Minibinder edits against a YCII-related domain-containing protein

The starting design was an 87-residue helical minibinder set against a helical face of a YCII-related domain-containing protein from Actinomycetes. All structures and changes in binding described here came from computer prediction, and none was measured.

Target sequence: MQYSLLLHAPEPGDADVSPEQMASFQTAFDLYAKSLESAGVLVAVDILQPSSASTTVTLRDGNPRVQDGPFAASREQLAGSFVVDVPDLDAAIAWAEKNPGAQYGVIEIRPSAIVYRGGEWITTR

Starting binder sequence: MSEADKILKVIPDPEKFPKMAALILFSIIILIEDEKLLDELKDKFLKLYEEHKDKASDKAKKYFKIILKYLEDGEDWKEVAKELKNN

Co-folded model of the target and the binder:
């Protein structure tokens, strides 16, 4: 069954997280990704740039809007995702608990409803 | 440079960032399955503590001792993580 482990974290500032600390977290996330791969459960990892690099697009009543920044202001922003294929939710929770982001942010676990792969929509179970 | 040395080198200065340094280090060591690497890391961690404990801040020493509950005493990593977060 495929799950997204969605990391929501406070974004770095001079008082909260330094560039030195960011580099240290990169090392921890590298080891985490390698552990997932070694266990044969890694599907994808995507670590995002800060929300200040976001662009938001909406189309309402045929009228497009393109805005800089995230769609919602928040102290915690989506920082990345780890997509895993594991037997069940308990296995997903076990991996989420070991995610370095669980130490300073929140890991939201969301099961995949359907996946597009090789030109087809596939239901994951 | 050994793999244990590489790991310790990337950890933030525990005097500047005592809690964050502890959280990052602990997030790494619970992922280590190689017992030889874990033993080497433990030995180097203890050596660093002994070299610096007389000048280390109380806060830095507190987090070091909490990590040792996992490394030496074999305490469950979830209980150690909870203690790190709550202090």
């Amino acid at each position: 069954m495929q799950y997204s482990l969605l990391l929501h974290a406070p974004e770095p500032g001079d008082a909260d997280v330094s560039p030195e600390q960011m580099a240290s977290f990169q090392t921890a996330f590298d080891l985490y990704a390698k552990s997932l791969e070694s266990a044969g459960v890694l599907v994808a990892v995507d670590i995002l740039q800060p929300s200040s690099a976001s662009t938001t697009v909406t189309l309402r009543d045929g009228n497009p809007r393109v805005q800089d920044g995230p769609f919602a202001a928040s102290r915690e922003q989506l920082a990345g995702s780890f997509v895993v294929d594991v037997p069940d939710l308990d296995a997903a929770i076990a991996w989420a608990e070991k995610n370095p982001g669980a130490q300073y942010g929140v890991i939201e676990i969301r099961p995949s409803a359907i996946v597009y792969r090789g030109g087809e929509w596939i239901t994951t179970r | 440079m050994s793999e244990a040395d590489k790991i310790l080198k990337v950890i933030p200065d525990p005097e500047k960032f005592p809690k964050m340094a502890a959280l990052i280090l602990f997030s790494i060591i619970i992922l280590i399955e190689d017992e030889k690497l874990l033993d080497e890391l433990k030995d180097k961690f203890l050596k660093l503590y002994e070299e610096h404990k007389d000048k280390a801040s109380d806060k830095a020493k507190k987090y070091f001792k909490i990590i040792l509950k996992y490394l030496e005493d074999g305490e469950d990593w979830k209980e150690v993580a909870k203690e790190l977060k709550n202090n």

Binder helix 2 ran across the site. Its M20 and I24 lay against the patch formed by target Q21, S24 and F25, while L23 met target Q103 and S27 met target P100. Farther along, binder I28, I30 and L31 together covered target A28, L31, Y32 and K98. On one flank, binder loop residues V10, P12 and F17 reached target Q21, S24 and T27. On the other, helix 5 placed W77 on target E97 and K98, K78 in a salt bridge with target E97, and K85 beside target A102 and Q103. Each mutant was built on and compared with the parent, the best design at that point.

1. S27R, I28L and L31V together scored below the parent. The original residues had covered target A28, L31, Y32, K98 and P100, but the mutant could not be placed reliably on the target. Arginine may have crowded the space that serine fitted, although the three edits could not be judged separately. The starting design remained the parent.

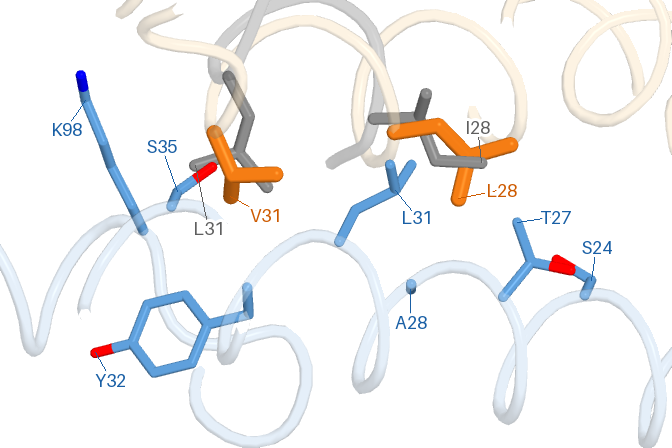
Binder edits L31V and I28L near target A28, L31, Y32 and K98, with old side chains in gray, new ones in orange and target residues in blue. Each close-up shows one of several predicted models, with close polar atoms joined by dashes; the description keeps to bonds found in a majority of the models.

2. I24G scored far above the parent and replaced it. Isoleucine had rested on target S24 and F25, which glycine only grazed. Binder I28 gained contact with target T27, while V10 lost its backbone hydrogen bond to target S24 and P12 lost contact with the same serine. Removing the branched side chain probably let helix 2 settle more comfortably, enough to outweigh glycine's usual cost in a helix.

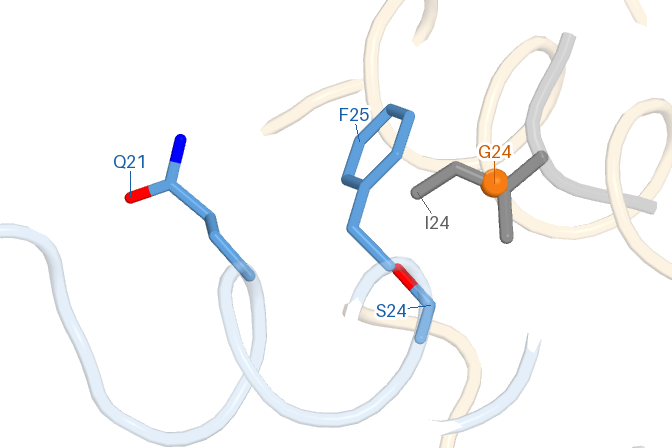
Binder edit I24G beside target Q21, S24 and F25.

3. The mutant carrying I32T and K85R scored above the parent, and both edits were kept. Lysine had hydrogen-bonded to the backbone of target A102; arginine bonded instead to target Q103 and still lay against it, a pairing suited to its broad, donor-rich guanidinium group. Binder position 32 stayed at the fringe of target L31, and binder L31 exchanged target K98 for A28 and P100. The new bond may have helped, but neither edit was tested alone.

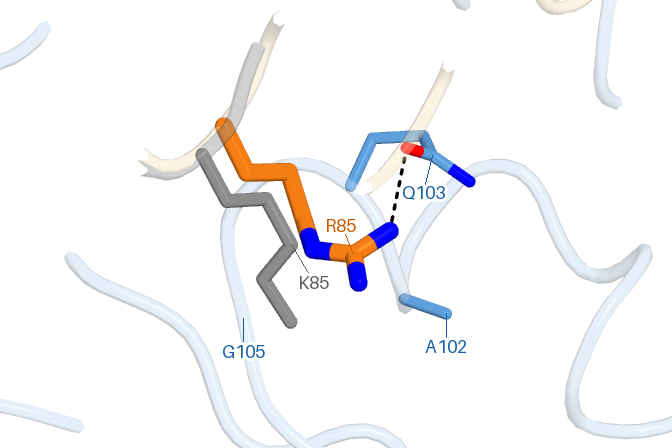
Binder edit K85R with target A102, Q103 and G105.

4. With G24S, the design scored far below the parent. The new binder serine touched target S24 and hydrogen-bonded to it. However, binder K16 and F17 lost their contacts with target E20, including a salt bridge, and L23 left target F25. Even a small side chain here seemed to disturb the seating by more than a hydrogen bond could repay. Glycine stayed.

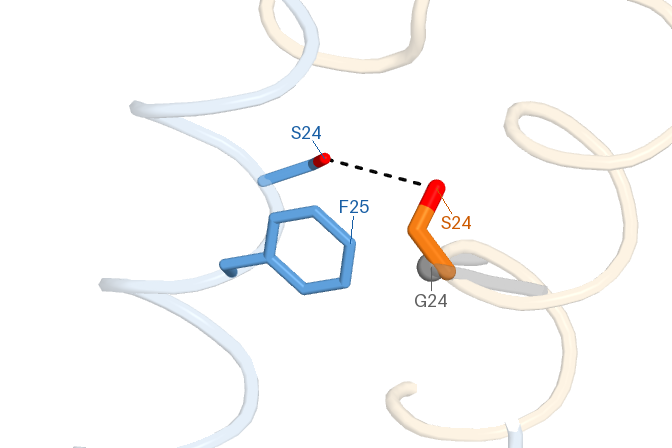
Binder edit G24S facing target S24 and F25.

5. Combining M20T, K78R and A81H gave a mutant that scored far below the parent. Binder M20 had lain on target F25, K78 had paired with target E97, and A81 had just reached target Q103. No dependable complex emerged. Threonine's shorter reach or histidine's extra bulk could have hurt, but the cause remained unresolved.

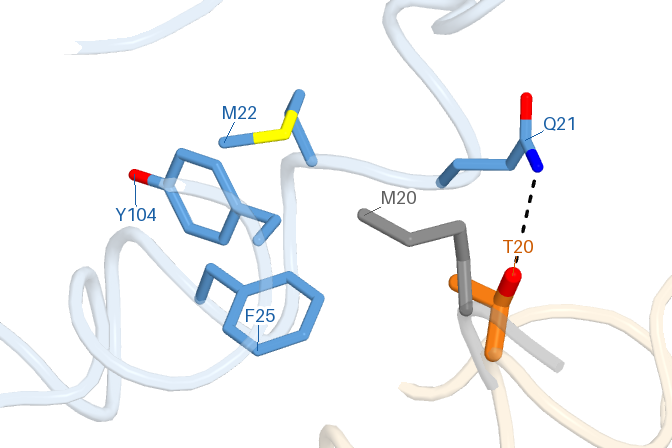
Binder edit M20T among target Q21, M22, F25 and Y104.

6. V10P scored below the parent. Valine had pressed against target S24, whereas proline only skimmed target A23, S24 and T27. Binder I11 took up contact with target S24, and L23 lost target F25. In this loop sequence, proline's restricted backbone apparently shifted the fit without supplying a firm contact of its own.

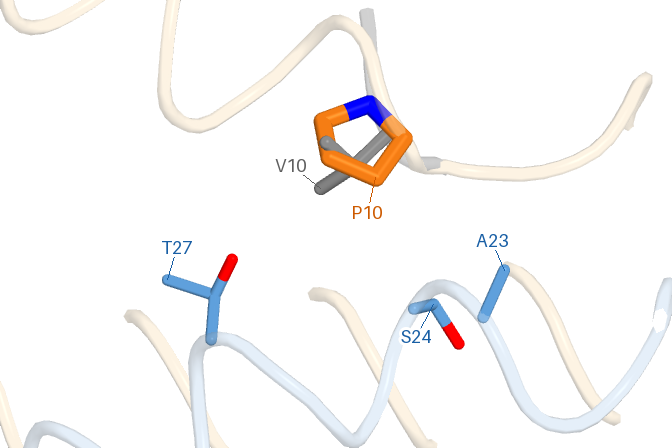
Binder edit V10P alongside target A23, S24 and T27.

7. The pair P12K and L23F scored below the parent. Binder position 12 traded target Q21 for a salt bridge to target E20, but K16 lost its own bridge to that glutamate. Binder F17 also left target E20 and Q21, while V10 picked up the latter. Phenylalanine met target F25 and Q103, just as leucine had. The new charge thus seemed to replace an existing interaction, and the larger ring found no new partner.

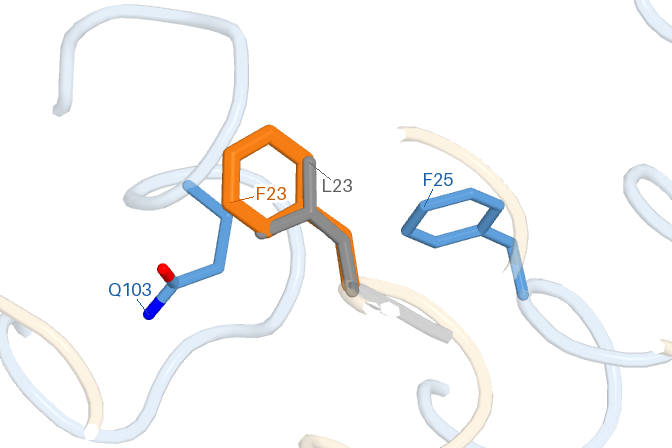
Binder edit L23F with target F25 and Q103.

8. The I28M mutant scored below the parent. Methionine retained target T27, A28 and L31 but gave up target S24. Binder L31 also lost target A28, and the bridge from K16 to target E20 disappeared. Compact, branched isoleucine probably matched this stretch of helix better than a long, flexible chain.

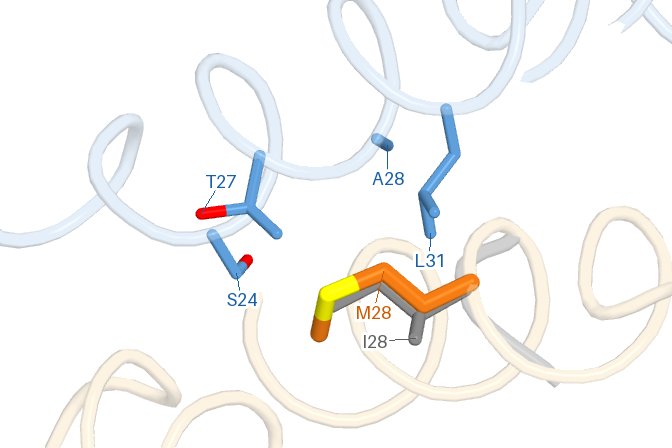
Binder edit I28M against target S24, T27, A28 and L31.

9. Together, V10P, P12A and T32Q scored above the parent, and this mutant became the new parent. Binder P10 now met target E20, where valine had met target S24, and K9 joined it there. Alanine at position 12 gave up target Q21, K16 and F17 lost contacts with the target's E20 and Q21 patch, and Q32 remained peripheral. Since V10P alone had scored lower, its effect evidently depended on the accompanying edits. Removing the proline at 12 may have let the loop accommodate one at 10.

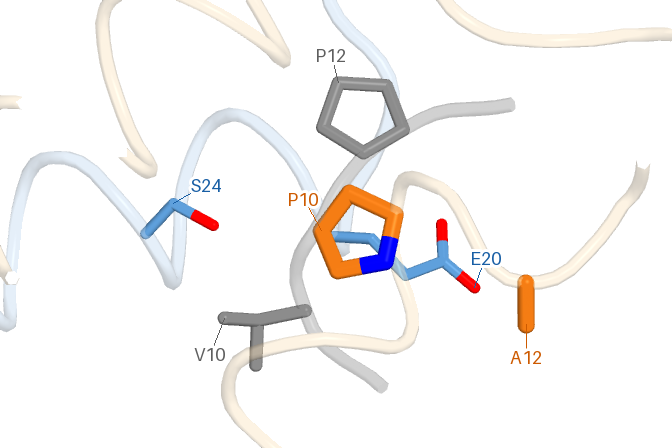
Binder edits V10P and P12A near target E20 and S24, with the old binder superimposed on the new pose.

10. M20Y, S27F and R85F scored far below the parent. Binder M20 had contacted target F25 and Y104, S27 had sat on target P100, and R85 had hydrogen-bonded to target Q103. The mutant's placement was too uncertain to interpret. Phenylalanine could not supply arginine's hydrogen bond, and the rings added to helix 2 may have been too bulky.

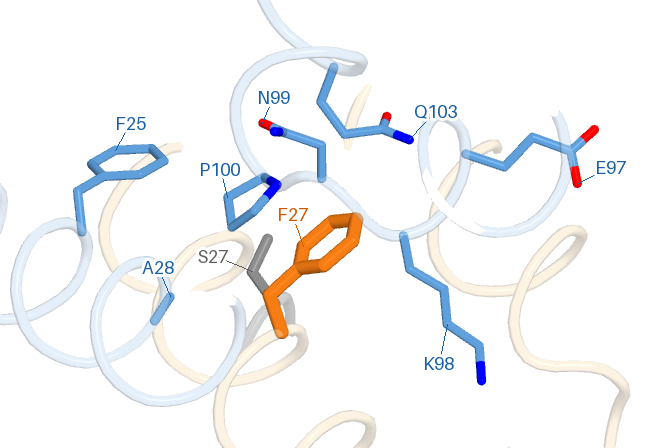
Binder edit S27F amid target F25, A28, K98, P100 and Q103.

11. A mutant with K9Q, P18S and L23P scored far below the parent. Previously, binder K9 had touched target E20, P18 had brushed target Q21, and L23 had leaned on target Q103. No trustworthy arrangement was found afterward. Proline within helix 2 was a plausible cause, because it removes a backbone hydrogen-bond donor, but its effect was not isolated.

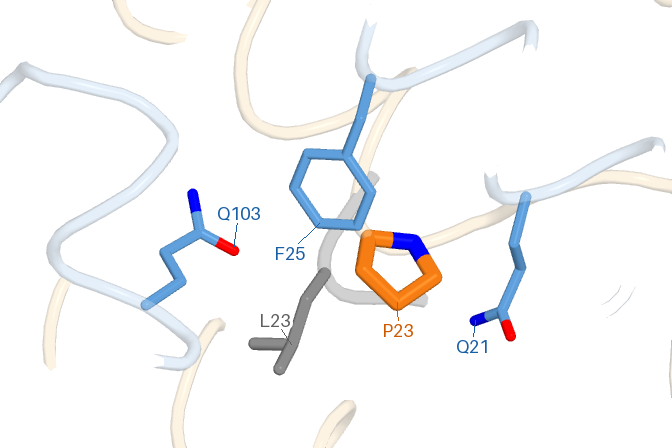
Binder edit L23P near target Q21, F25 and Q103.

12. Introducing G24E and W77N left the design scoring far below the parent. The model gave no reliable binding position. Glutamate put bulk and charge beside target S24 and F25, where glycine had outscored both isoleucine and serine. Asparagine removed the broad ring that had covered target E97 and K98. Either change could have contributed.

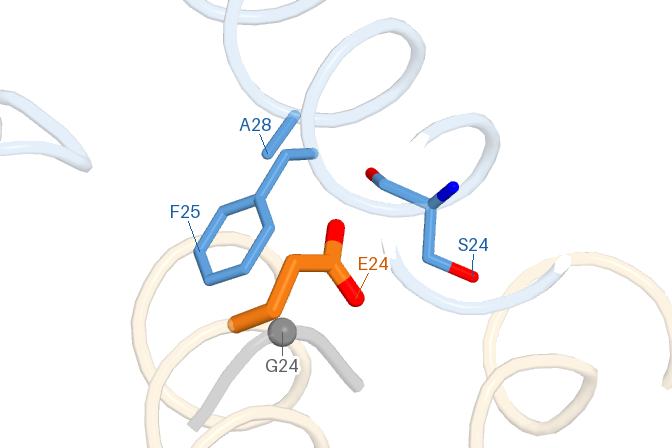
Binder edit G24E opposite target S24, F25 and A28.

13. P10A scored far below the parent. Alanine sat on target S24 instead of E20, binder K9 also left target E20, and binder L31 lost target P100. New contacts from A12 to target E20 and from M20 to target Q21 did not compensate. This suggested that proline held the revised loop in a useful shape.

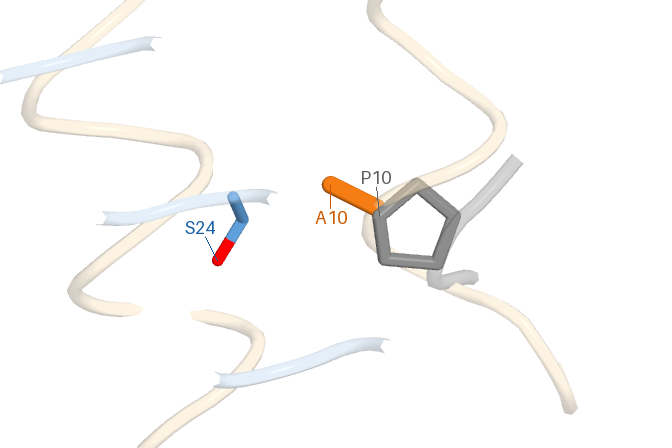
Binder edit P10A beside target S24, with the old binder overlaid on the new pose.

14. With K9H, S27W and I28S, the mutant scored far below the parent. Tryptophan kept target P100, reached target Q103 and hydrogen-bonded to the backbone of target K98. Serine bonded to the backbone of target A28 but covered less of that helix than isoleucine had. Although binder M20 gained contacts, positions 9 and 10 lost target E20, L23 lost target Q103, and binder L31 lost target P100. The added hydrogen bonds apparently could not offset the disrupted packing.

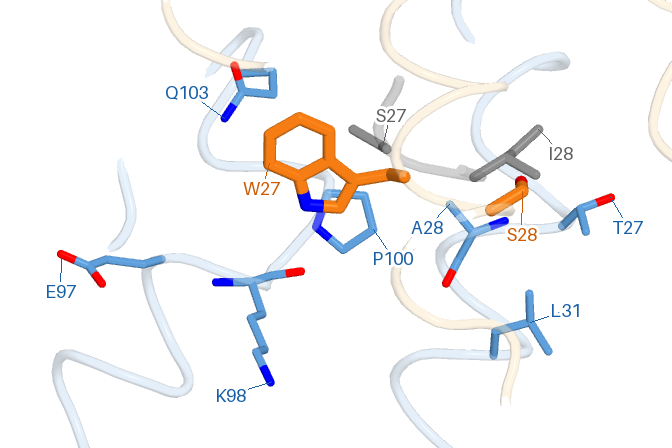
Binder edits S27W and I28S with target T27, A28, K98, P100 and Q103.

15. E33L paired with R85A scored far below the parent. Binder position 33 remained marginal near target S35, also grazing target S38 as leucine. Alanine lost both the packing and the hydrogen bond that arginine had made with target Q103, although binder S27 gained a bond to it. Contact with target L31 passed from binder L31 to I28. Losing arginine seemed the likelier cause, though a cost from E33L could not be excluded.

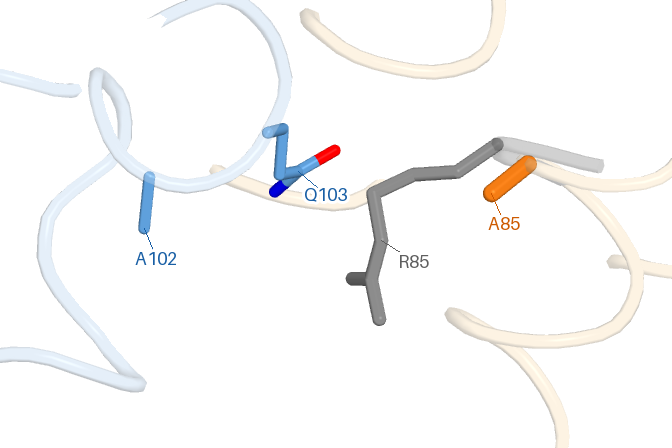
Binder edit R85A next to target A102 and Q103.

16. The P10K mutant scored far below the parent. Lysine left target E20 for target S24 and T27, forming a hydrogen bond to the threonine. As with alanine, binder K9 lost target E20 and binder L31 lost target P100. The same losses with two very different side chains supported a role for proline in shaping this loop.

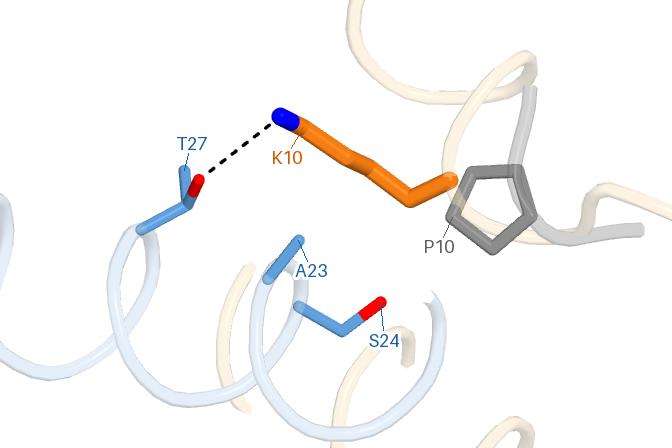
Binder edit P10K near target A23, S24 and T27, with the old binder aligned to the new pose.

The best design was mutant 9, which scored far above the start and had a confidently predicted interface. Relative to the starting sequence, it carried V10P, P12A, I24G, I32Q and K85R.

Final binder sequence: MSEADKILKPIADPEKFPKMAALGLFSIIILQEDEKLLDELKDKFLKLYEEHKDKASDKAKKYFKIILKYLEDGEDWKEVAKELRNN

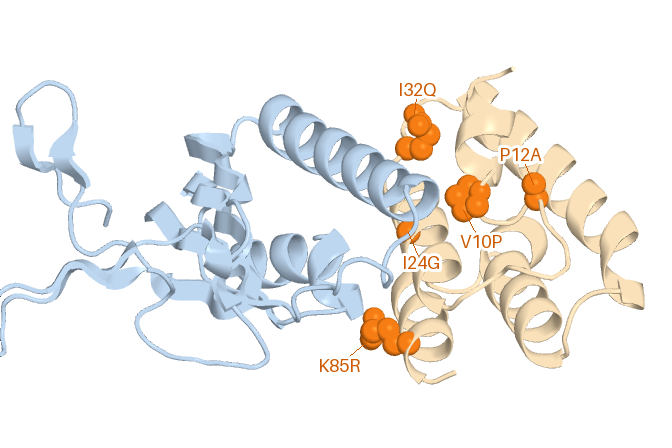
The whole final complex, with the target in pale blue, the binder in pale orange and side chains that differ from the start as orange spheres.

Against this target, the predictions favored a closely seated helix 2 with moderately sized hydrophobic side chains: M20 on target F25 and Y104, L23 on target Q103, branched I28 on target S24, T27 and A28, and binder L31 on target A28, L31, Y32 and P100. Between them, they favored glycine at binder position 24, the clearest single-edit gain. Small S27 also stayed against target P100, although its bulky replacements were tested only alongside other edits.

On the flanks, the favored design had aromatic W77 over target E97 and K98, positive K78 paired with target E97, and a long hydrogen-bond donor, R85, at target Q103. Binder K9 and P10 met target E20, with proline favored only in the background containing A12 and Q32. The predictions argued against adding a side chain at binder position 24 or replacing that established proline and, less directly, against bulk at 27, proline within helix 2, or shortening 77 and 85. New hydrogen bonds and salt bridges were repeatedly a poor trade when packing elsewhere was lost.